# Fitting a minibinder to a charged helical surface

The chosen site on bacterial glutamyl-tRNA amidotransferase posed a problem of mixed chemistry. Its helices and loops presented arginines, lysines and glutamates around small nonpolar patches, so a binder had to cover hydrophobic surface without stranding charges. The starting design was a helical minibinder of 94 residues. All structures and effects described here came from computation, not experiment.

Target sequence: MSLSQRITAELKEAIKAKDATRISCMRMLKADLKNKQVEKGSDLDDREIESVVSSLIRRGQEAAKEFRGGGRTDLAEKEEEEIRIFYEFLPEQLDSAEIEKKVKDIISELSATGTGDLGRVMKAAMAQMAGKVQGKEVNEIARKLLS

Starting binder: SVFEELDEEREEVLRRVLREPDPESRRKTLRKRLRRLARSIARRLGFEISDEEIDDEVDDQIAYVDMSDPAFIQPTIELFFRRILRLAFQRRRR

Co-folded model of the target and the binder:
């Protein structure tokens, strides 16, 4: 079952269960996916869908931070609930130590020696870890290791 | 505070919708009141949102609500409120 098919099925199940939060999450995700599909001109593959999900998570994390900073922990917790739902559509995420290990291995494999090699390292890293990492974190780790 | 005043407006939406005698009246009142709430949030927090964007968000939120079951109405209002606040945080810089 493709990720697209799973999202559609989960919307139907959320409606049957009358789960307002999951309905909202699935509709938000489907709207963003439709916009991306229009931009691309064809159906999205699973990795492209995961990229859209990661963007929703990042925006939700920013909103939760703003709510906590404003003293609205109750609203921040609701954002975090939605974030947990979105993570159900991503593979298990790698932690910083796992990312660093894989980036070190890639640097060694490519014989990369400096920041001039960052592009090659990033291309290989994102190809290997797609959907399991945030690109910003990989970039920070790769820059540190290549400096 | 602005958030306390907005919370009171959110709660008034619920009270007004629950006073309606039937599901169709509840849906009409909910649509109208959520539009008003979104405009109030935009005005008070100083961000731009078009009437079309508000309409799309309202319609998305109420499309799957069973208006014959009041237990769904409050969660829907709370989710809408929070989603508009998310836009405010994304668009604060004008």
């Amino acid at each position: 079952m493709s990720l697209s098919q799973r999202i559609t099925a989960e919307l139907k199940e959320a409606i049957k269960a009358k789960d307002a939060t999951r309905i909202s999450c699935m509709r938000m995700l489907k709207a963003d996916l439709k916009n991306k599909q229009v931009e691309k001109g064809s159906d999205l593959d699973d990795r492209e869908i995961e990229s859209v999900v990661s963007s929703l998570i990042r925006r939700g994390q920013e909103a939760a931070k703003e709510f906590r900073g404003g003293g609205r922990t109750d609203l921040a917790e609701k954002e975090e609930e939605e974030i947990r739902i979105f993570y159900e559509f991503l593979p298990e995420q790698l932690d910083s130590a796992e990312i660093e290990k894989k980036v070190k291995d890639i640097i060694s494999e490519l014989s990369a020696t400096g920041t001039g090699d960052l592009g090659r390292v990033m291309k290989a890293a994102m190809a290997q870890m797609a959907g399991k990492v945030q690109g910003k974190e990989v970039n920070e780790i790769a820059r540190k290791l290549l400096s | 505070s602005v958030f306390e005043e907005l919370d009171e407006e959110r709660e008034e939406v619920l009270r007004r919708v629950l006073r309606e005698p039937d599901p169709e009246s509840r849906r009409k009142t909910l649509r109208k009141r959520l539009r008003r709430l979104a405009r109030s949030i935009a005005r008070r927090l100083g961000f731009e949102i078009s009437d079309e964007e508000i309409d799309d968000e309202v319609d998305d939120q109420i499309a799957y609500v069973d208006m014959s079951d009041p237990a769904f109405i409050q969660p829907t209002i709370e989710l809408f409120f929070r989603r508009i606040l998310r836009l405010a945080f994304q668009r604060r810089r004008r």

Each mutant was compared with the parent sequence, meaning the best design up to that point.

## L79S and R83Y

Carrying L79S and R83Y, the binder was predicted to bind like the parent sequence. In the fourth helix, Leu79 had grazed target Ser24, and serine hydrogen-bonded to it instead. Neither residue at position 83 made steady contact. Binder Tyr64 also reached target Leu11, but the changes were not kept.

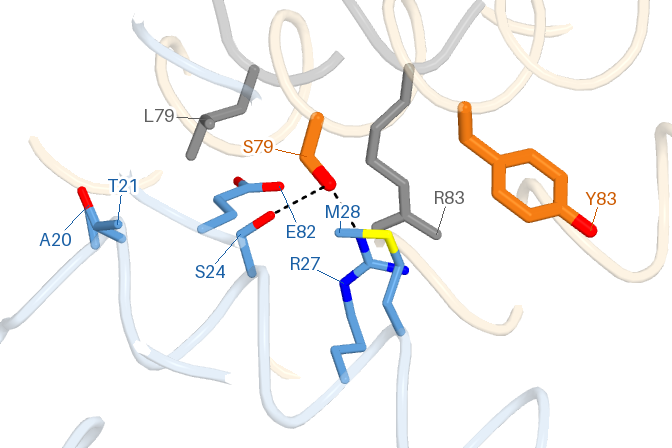
L79S and R83Y near target Ser24, Met28 and Glu82, with old side chains gray, new ones orange and target residues blue. Dashes in these pictures mark polar contacts in a single prediction; the text goes by what most predictions agree on, which may be fewer bonds.

## Y64L

Y64L moved predicted binding in neither direction. In this binder loop, tyrosine had only brushed target Arg27, whereas leucine packed against it. The closer contact apparently added little, and tyrosine stayed.

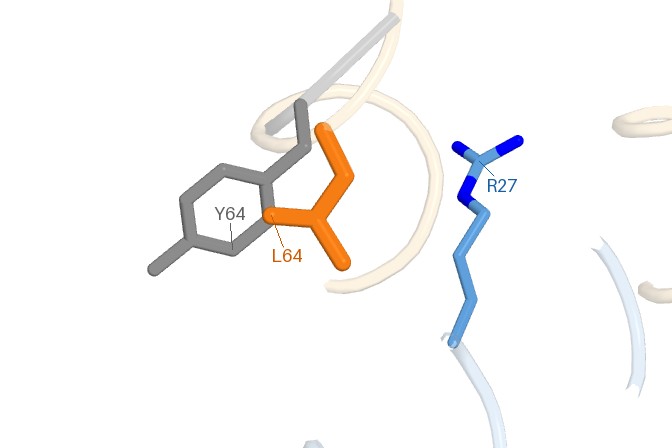
Y64L beside target Arg27, with the old binder laid onto the new pose.

## D66Q

The binder was changed by D66Q, with no net effect on modelled binding. Neither side chain at this loop position held a steady target contact, so removing the charge presumably cost little. Aspartate remained.

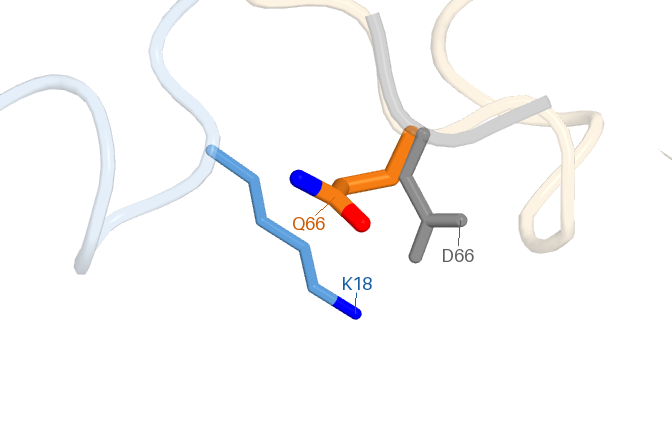
D66Q near target Lys18.

## D7W

The outcome of D7W was a loss in predicted binding. Asp7, in the first helix, had formed a salt bridge with target Arg72. The mutant gave no reliable pose, leaving it unclear whether lost charge or added bulk mattered, and it was dropped.

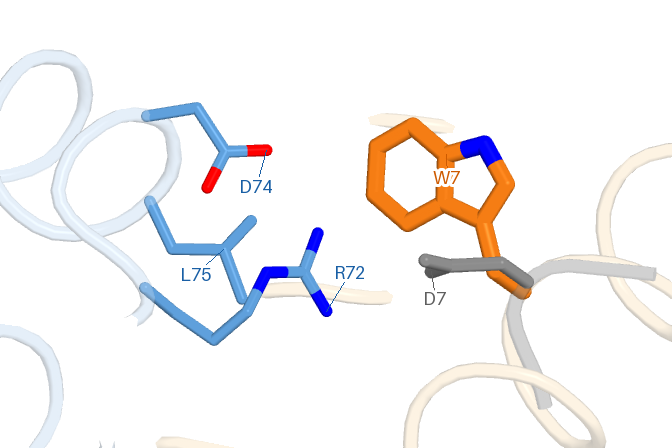
D7W near target Arg72, Asp74 and Leu75.

## D60Y and R82E

The D60Y and R82E mutant was predicted to associate far less readily than the parent sequence and was discarded. Asp60, in the third helix, had only grazed target Arg27. Binder Arg82, however, had packed against target Leu75 and Lys78 and formed salt bridges with target Glu79 and Glu82. A glutamate there would probably be repelled, although the mutant had no dependable pose and neither change was tested alone.

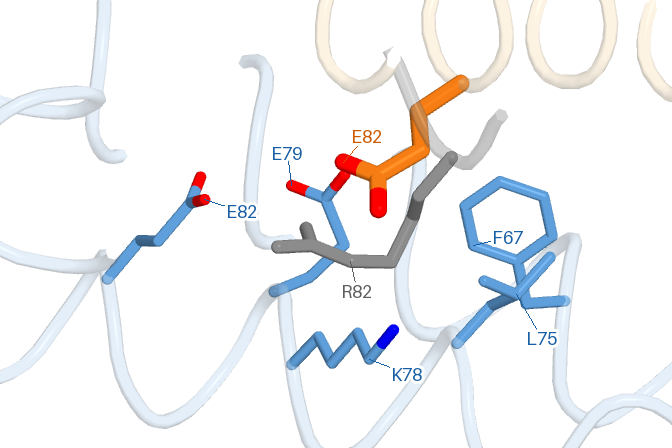
R82E near target Leu75, Lys78, Glu79 and Glu82.

## Q90E

For the Q90E mutant, computed binding was stronger than that of the parent sequence. Near the end of the fourth helix, glutamine had scarcely reached target Arg59, whereas glutamate packed against it. Attraction between opposite charges probably helped, and later models showed a salt bridge there. This became the parent sequence.

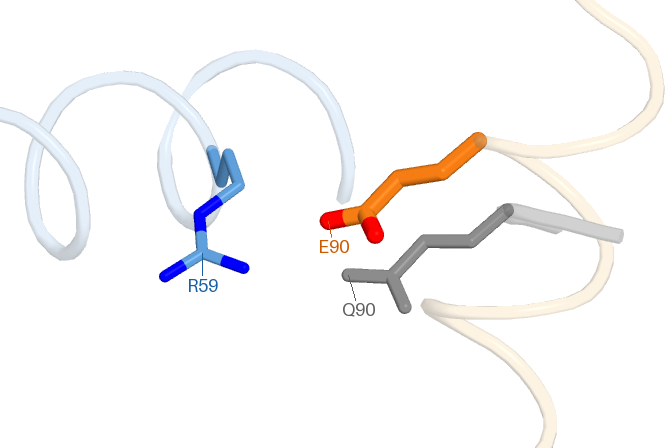
Q90E beside target Arg59.

## F3A and R82Y

With F3A and R82Y, the binder was expected to bind far worse, and it was set aside. Phe3 had rested on target Arg72, and alanine offered much less surface. Tyrosine could not supply the charge that binder Arg82 had presented to target Glu79 and Glu82. Either could have contributed, and no trustworthy pose emerged.

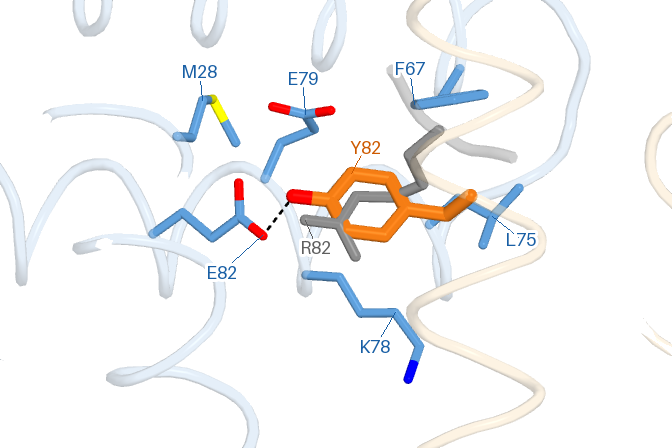
R82Y near target Phe67, Leu75, Glu79 and Glu82.

## F72I and L79I

F72I and L79I together shifted predicted binding upward. Early in the fourth helix, Ile72 packed against target Lys18, as phenylalanine had. At binder position 79, the packing moved from target Ser24 to Ala20. The branched isoleucine may have suited that small nonpolar patch, but the credit could not be divided. Both changes entered the parent sequence.

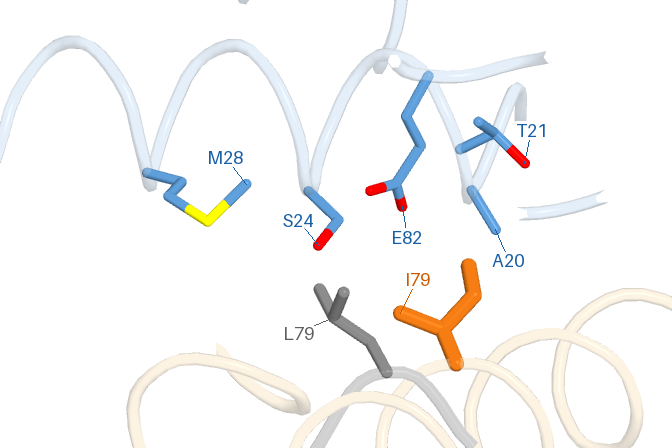
L79I near target Ala20, Thr21 and Ser24.

## Q61E, A63E and I72M

Q61E, A63E and I72M were introduced together, and modelled binding improved. In the third helix, Glu61 turned a glancing contact with target Ser24 into a hydrogen bond. Glu63 packed and formed a salt bridge with target Arg27, which alanine had hardly reached. Met72 kept the packing on target Lys18, and binder Arg10 no longer lay near the like-charged target Arg72. The new polar pairings offered a plausible explanation, though no change was isolated. All three were carried forward.

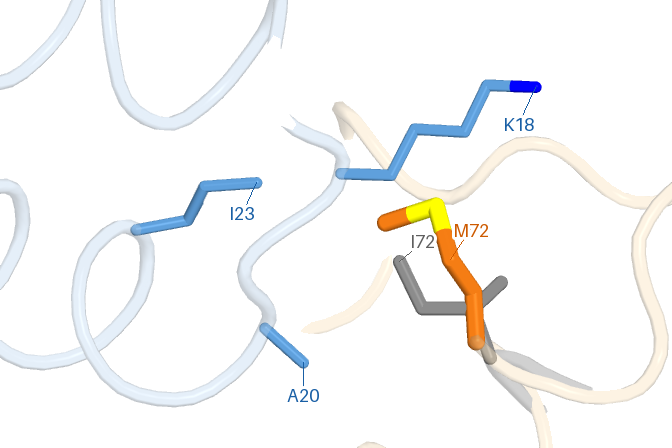
I72M near target Lys18, Ala20 and Ile23.

## D7R and E90D

D7R and E90D left predicted engagement about where it was, and were not adopted. Arg7 gave up the salt bridge to target Arg72, and the shorter Asp90 lost the one to target Arg59. Binder Asp60 also lost target Arg27, while packing shifted around binder Tyr64, Met72 and Arg86. The contacts did not explain this tolerance, but it suggested that a lost salt bridge alone could not account for D7W.

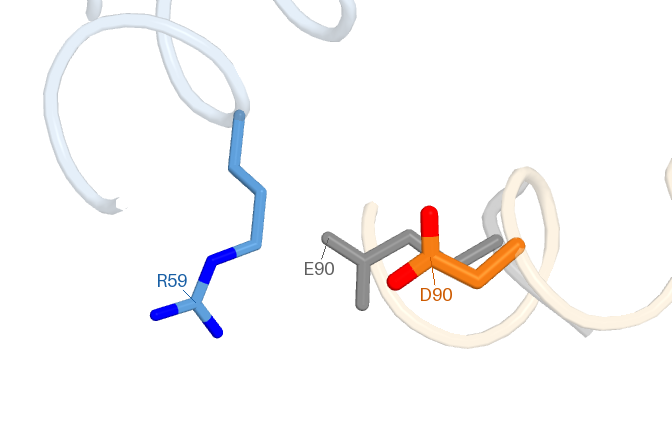
E90D near target Arg59.

## R86H and E90R

The mutant with R86H and E90R was predicted to associate less readily and was dropped. His86 kept the packing on target Ala63 and left the like-charged target Arg59, but traded a salt bridge with target Glu79 for a hydrogen bond and packing. Arg90 put a positive charge against target Arg59, where glutamate had paired with it. Repulsion and the weaker pairing may both have cost something.

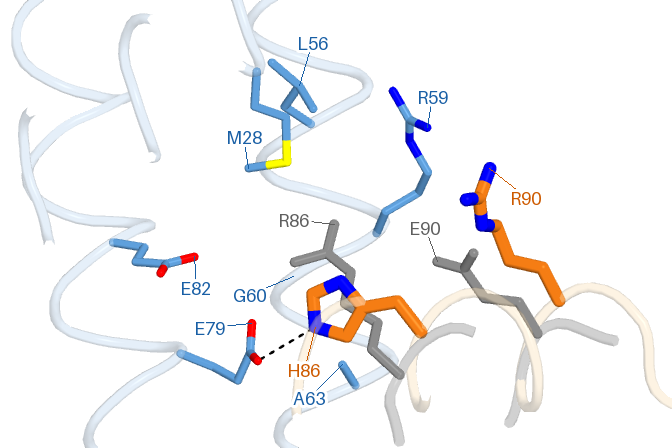
R86H and E90R near target Arg59, Ala63 and Glu79.

## Y64W and R82Y

For Y64W with R82Y, computed binding was far weaker, and the parent sequence stood. Tyr64 had by now settled against target Ile15, Ile23 and Arg27, of which tryptophan retained only Arg27. Tyr82 still packed on target Leu75 and Lys78 but lost the salt bridges to target Glu79 and Glu82. Binder Arg86 picked up target Glu82, while binder Glu61, Asp66 and Arg83 lost polar contacts. Packing at position 82 seemed a poor substitute for charge, though Y64W could have shared the blame.

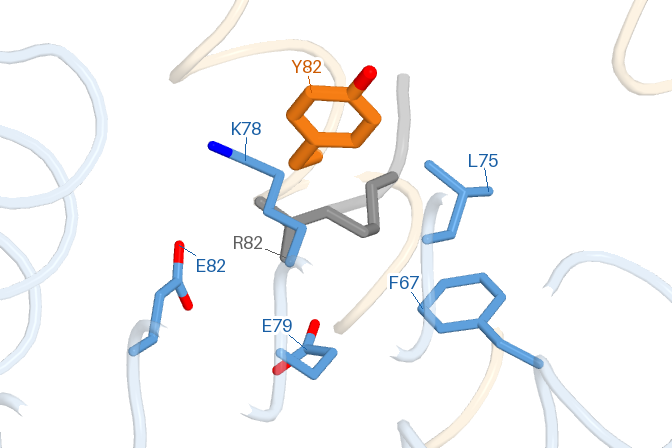
R82Y near target Leu75, Lys78, Glu79 and Glu82.

## F3W, E5R and F89M

Carrying F3W, E5R and F89M, the binder was expected to bind much as before. Trp3 skimmed target Arg72 like its predecessor, and position 5 made no steady contact either way. Met89 preserved the packing on target Glu66 and Phe67 and added Ala63, while binder Arg92 lost its salt bridge to target Glu66. These effects may have offset each other, and no change was kept.

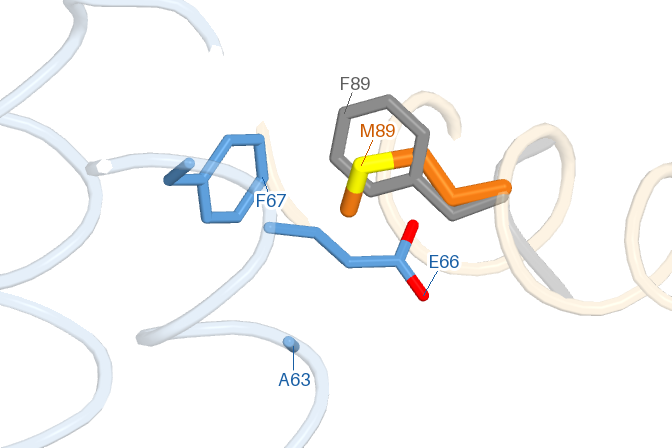
F89M near target Ala63, Glu66 and Phe67.

## M72F, Q74E and F89Q

Predicted binding stayed level with M72F, Q74E and F89Q, so the parent sequence remained. Phe72 extended the packing from target Lys18 to Ala20 and Ile23, while position 74 stayed out of steady contact. Gln89 still lay against target Glu66 and Phe67, although the Arg92 salt bridge again disappeared. Binder positions 72 and 89 both looked permissive.

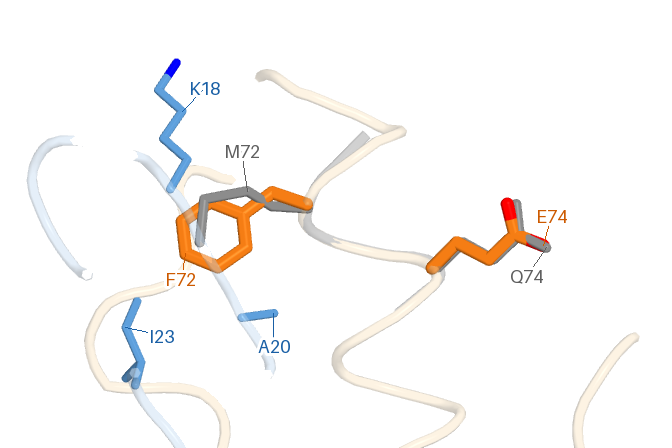
M72F and Q74E, shown with target Lys18, Ala20 and Ile23.

## F3R, R83H and L85A

The binder received F3R, R83H and L85A, and a large impairment of modelled binding followed. Phe3 had only just touched target Arg72. Binder Arg83 now hydrogen-bonded to target Ser24, packed on Met28 and paired with Glu82, while binder Leu85 rested on target Phe67. Shorter side chains would probably forfeit those contacts, and Arg3 might repel target Arg72. No convincing pose was available to check this, and the mutant was discarded.

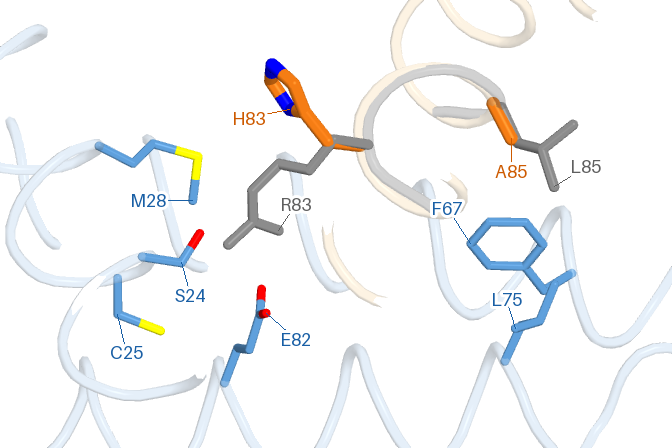
R83H and L85A near target Ser24, Met28, Phe67 and Glu82, with the mutant laid onto the earlier design's pose.

## F89M

The outcome of F89M alone was essentially no change in predicted binding. Methionine covered target Glu66 and Phe67 as the ring had, although binder Asp60 and Arg92 lost their salt bridges. An aromatic residue thus seemed unnecessary here, but phenylalanine stayed.

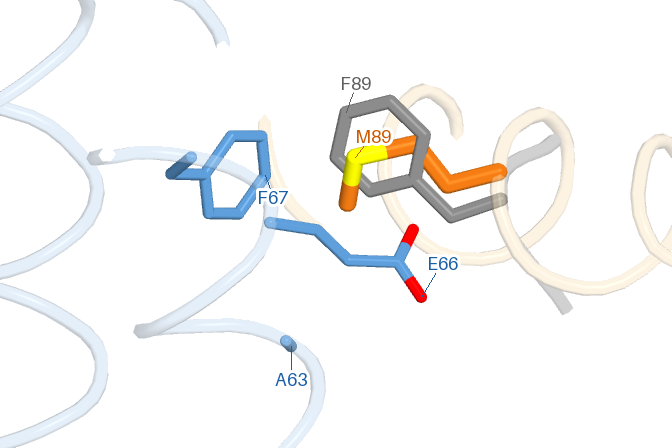
F89M beside target Glu66 and Phe67.

## E61Q and Y64R

The E61Q and Y64R mutant was predicted to associate far less readily and was not kept. Gln61 lost the hydrogen bond to target Ser24 and merely grazed target Arg27. Arg64 abandoned the tyrosine's packing on target Ile15, Ile23 and Arg27, and brought like charge close to that arginine. Binder Met72 gained target Ala20. Repulsion and lost packing were plausible causes, though inseparable from E61Q.

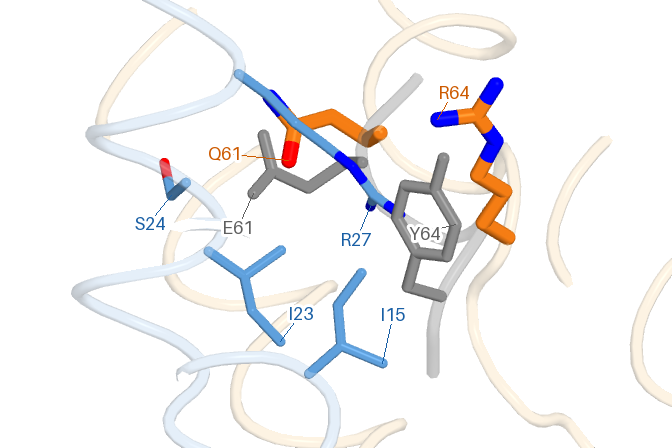
Y64R and E61Q near target Ile15, Ile23, Ser24 and Arg27.

## What this target wants from a binder

The best design differed from the start by Q61E, A63E, F72M, L79I and Q90E. It was predicted to bind far better, with a confidently modelled interface.

Final binder: SVFEELDEEREEVLRRVLREPDPESRRKTLRKRLRRLARSIARRLGFEISDEEIDDEVDDEIEYVDMSDPAMIQPTIEIFFRRILRLAFERRRR

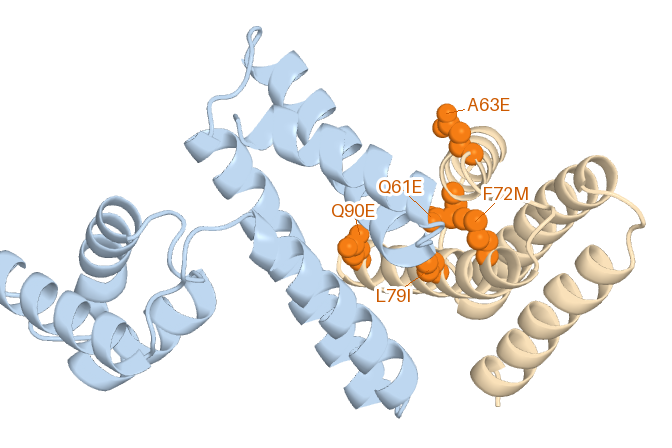
The final complex, with the target pale blue, the binder pale orange and side chains that differ from the start as orange spheres.

The predictions favored charges matched to each part of the site. Binder Asp60, Glu61 and Glu63 faced target Arg27 and Ser24, while binder Asp66 and Asp69 paired with target Lys18. Glutamate at binder position 90, opposite target Arg59, gave the only predicted gain traceable to a single change. Facing target Glu79 and Glu82, the models favored arginines at binder positions 82, 83 and 86. Every mutant lacking Arg82 fared far worse, though each carried another change.

For packing, the preferred design placed Tyr64 on target Ile15 and Ile23, Ile79 on target Ala20, and Leu85 on target Phe67. Binder positions 72 and 89 accepted several sizeable uncharged side chains. The predictions argued against tryptophan at binder position 7 and, less directly, against positive charge facing target Arg27 or Arg59 and against shortening binder Arg83 and Leu85.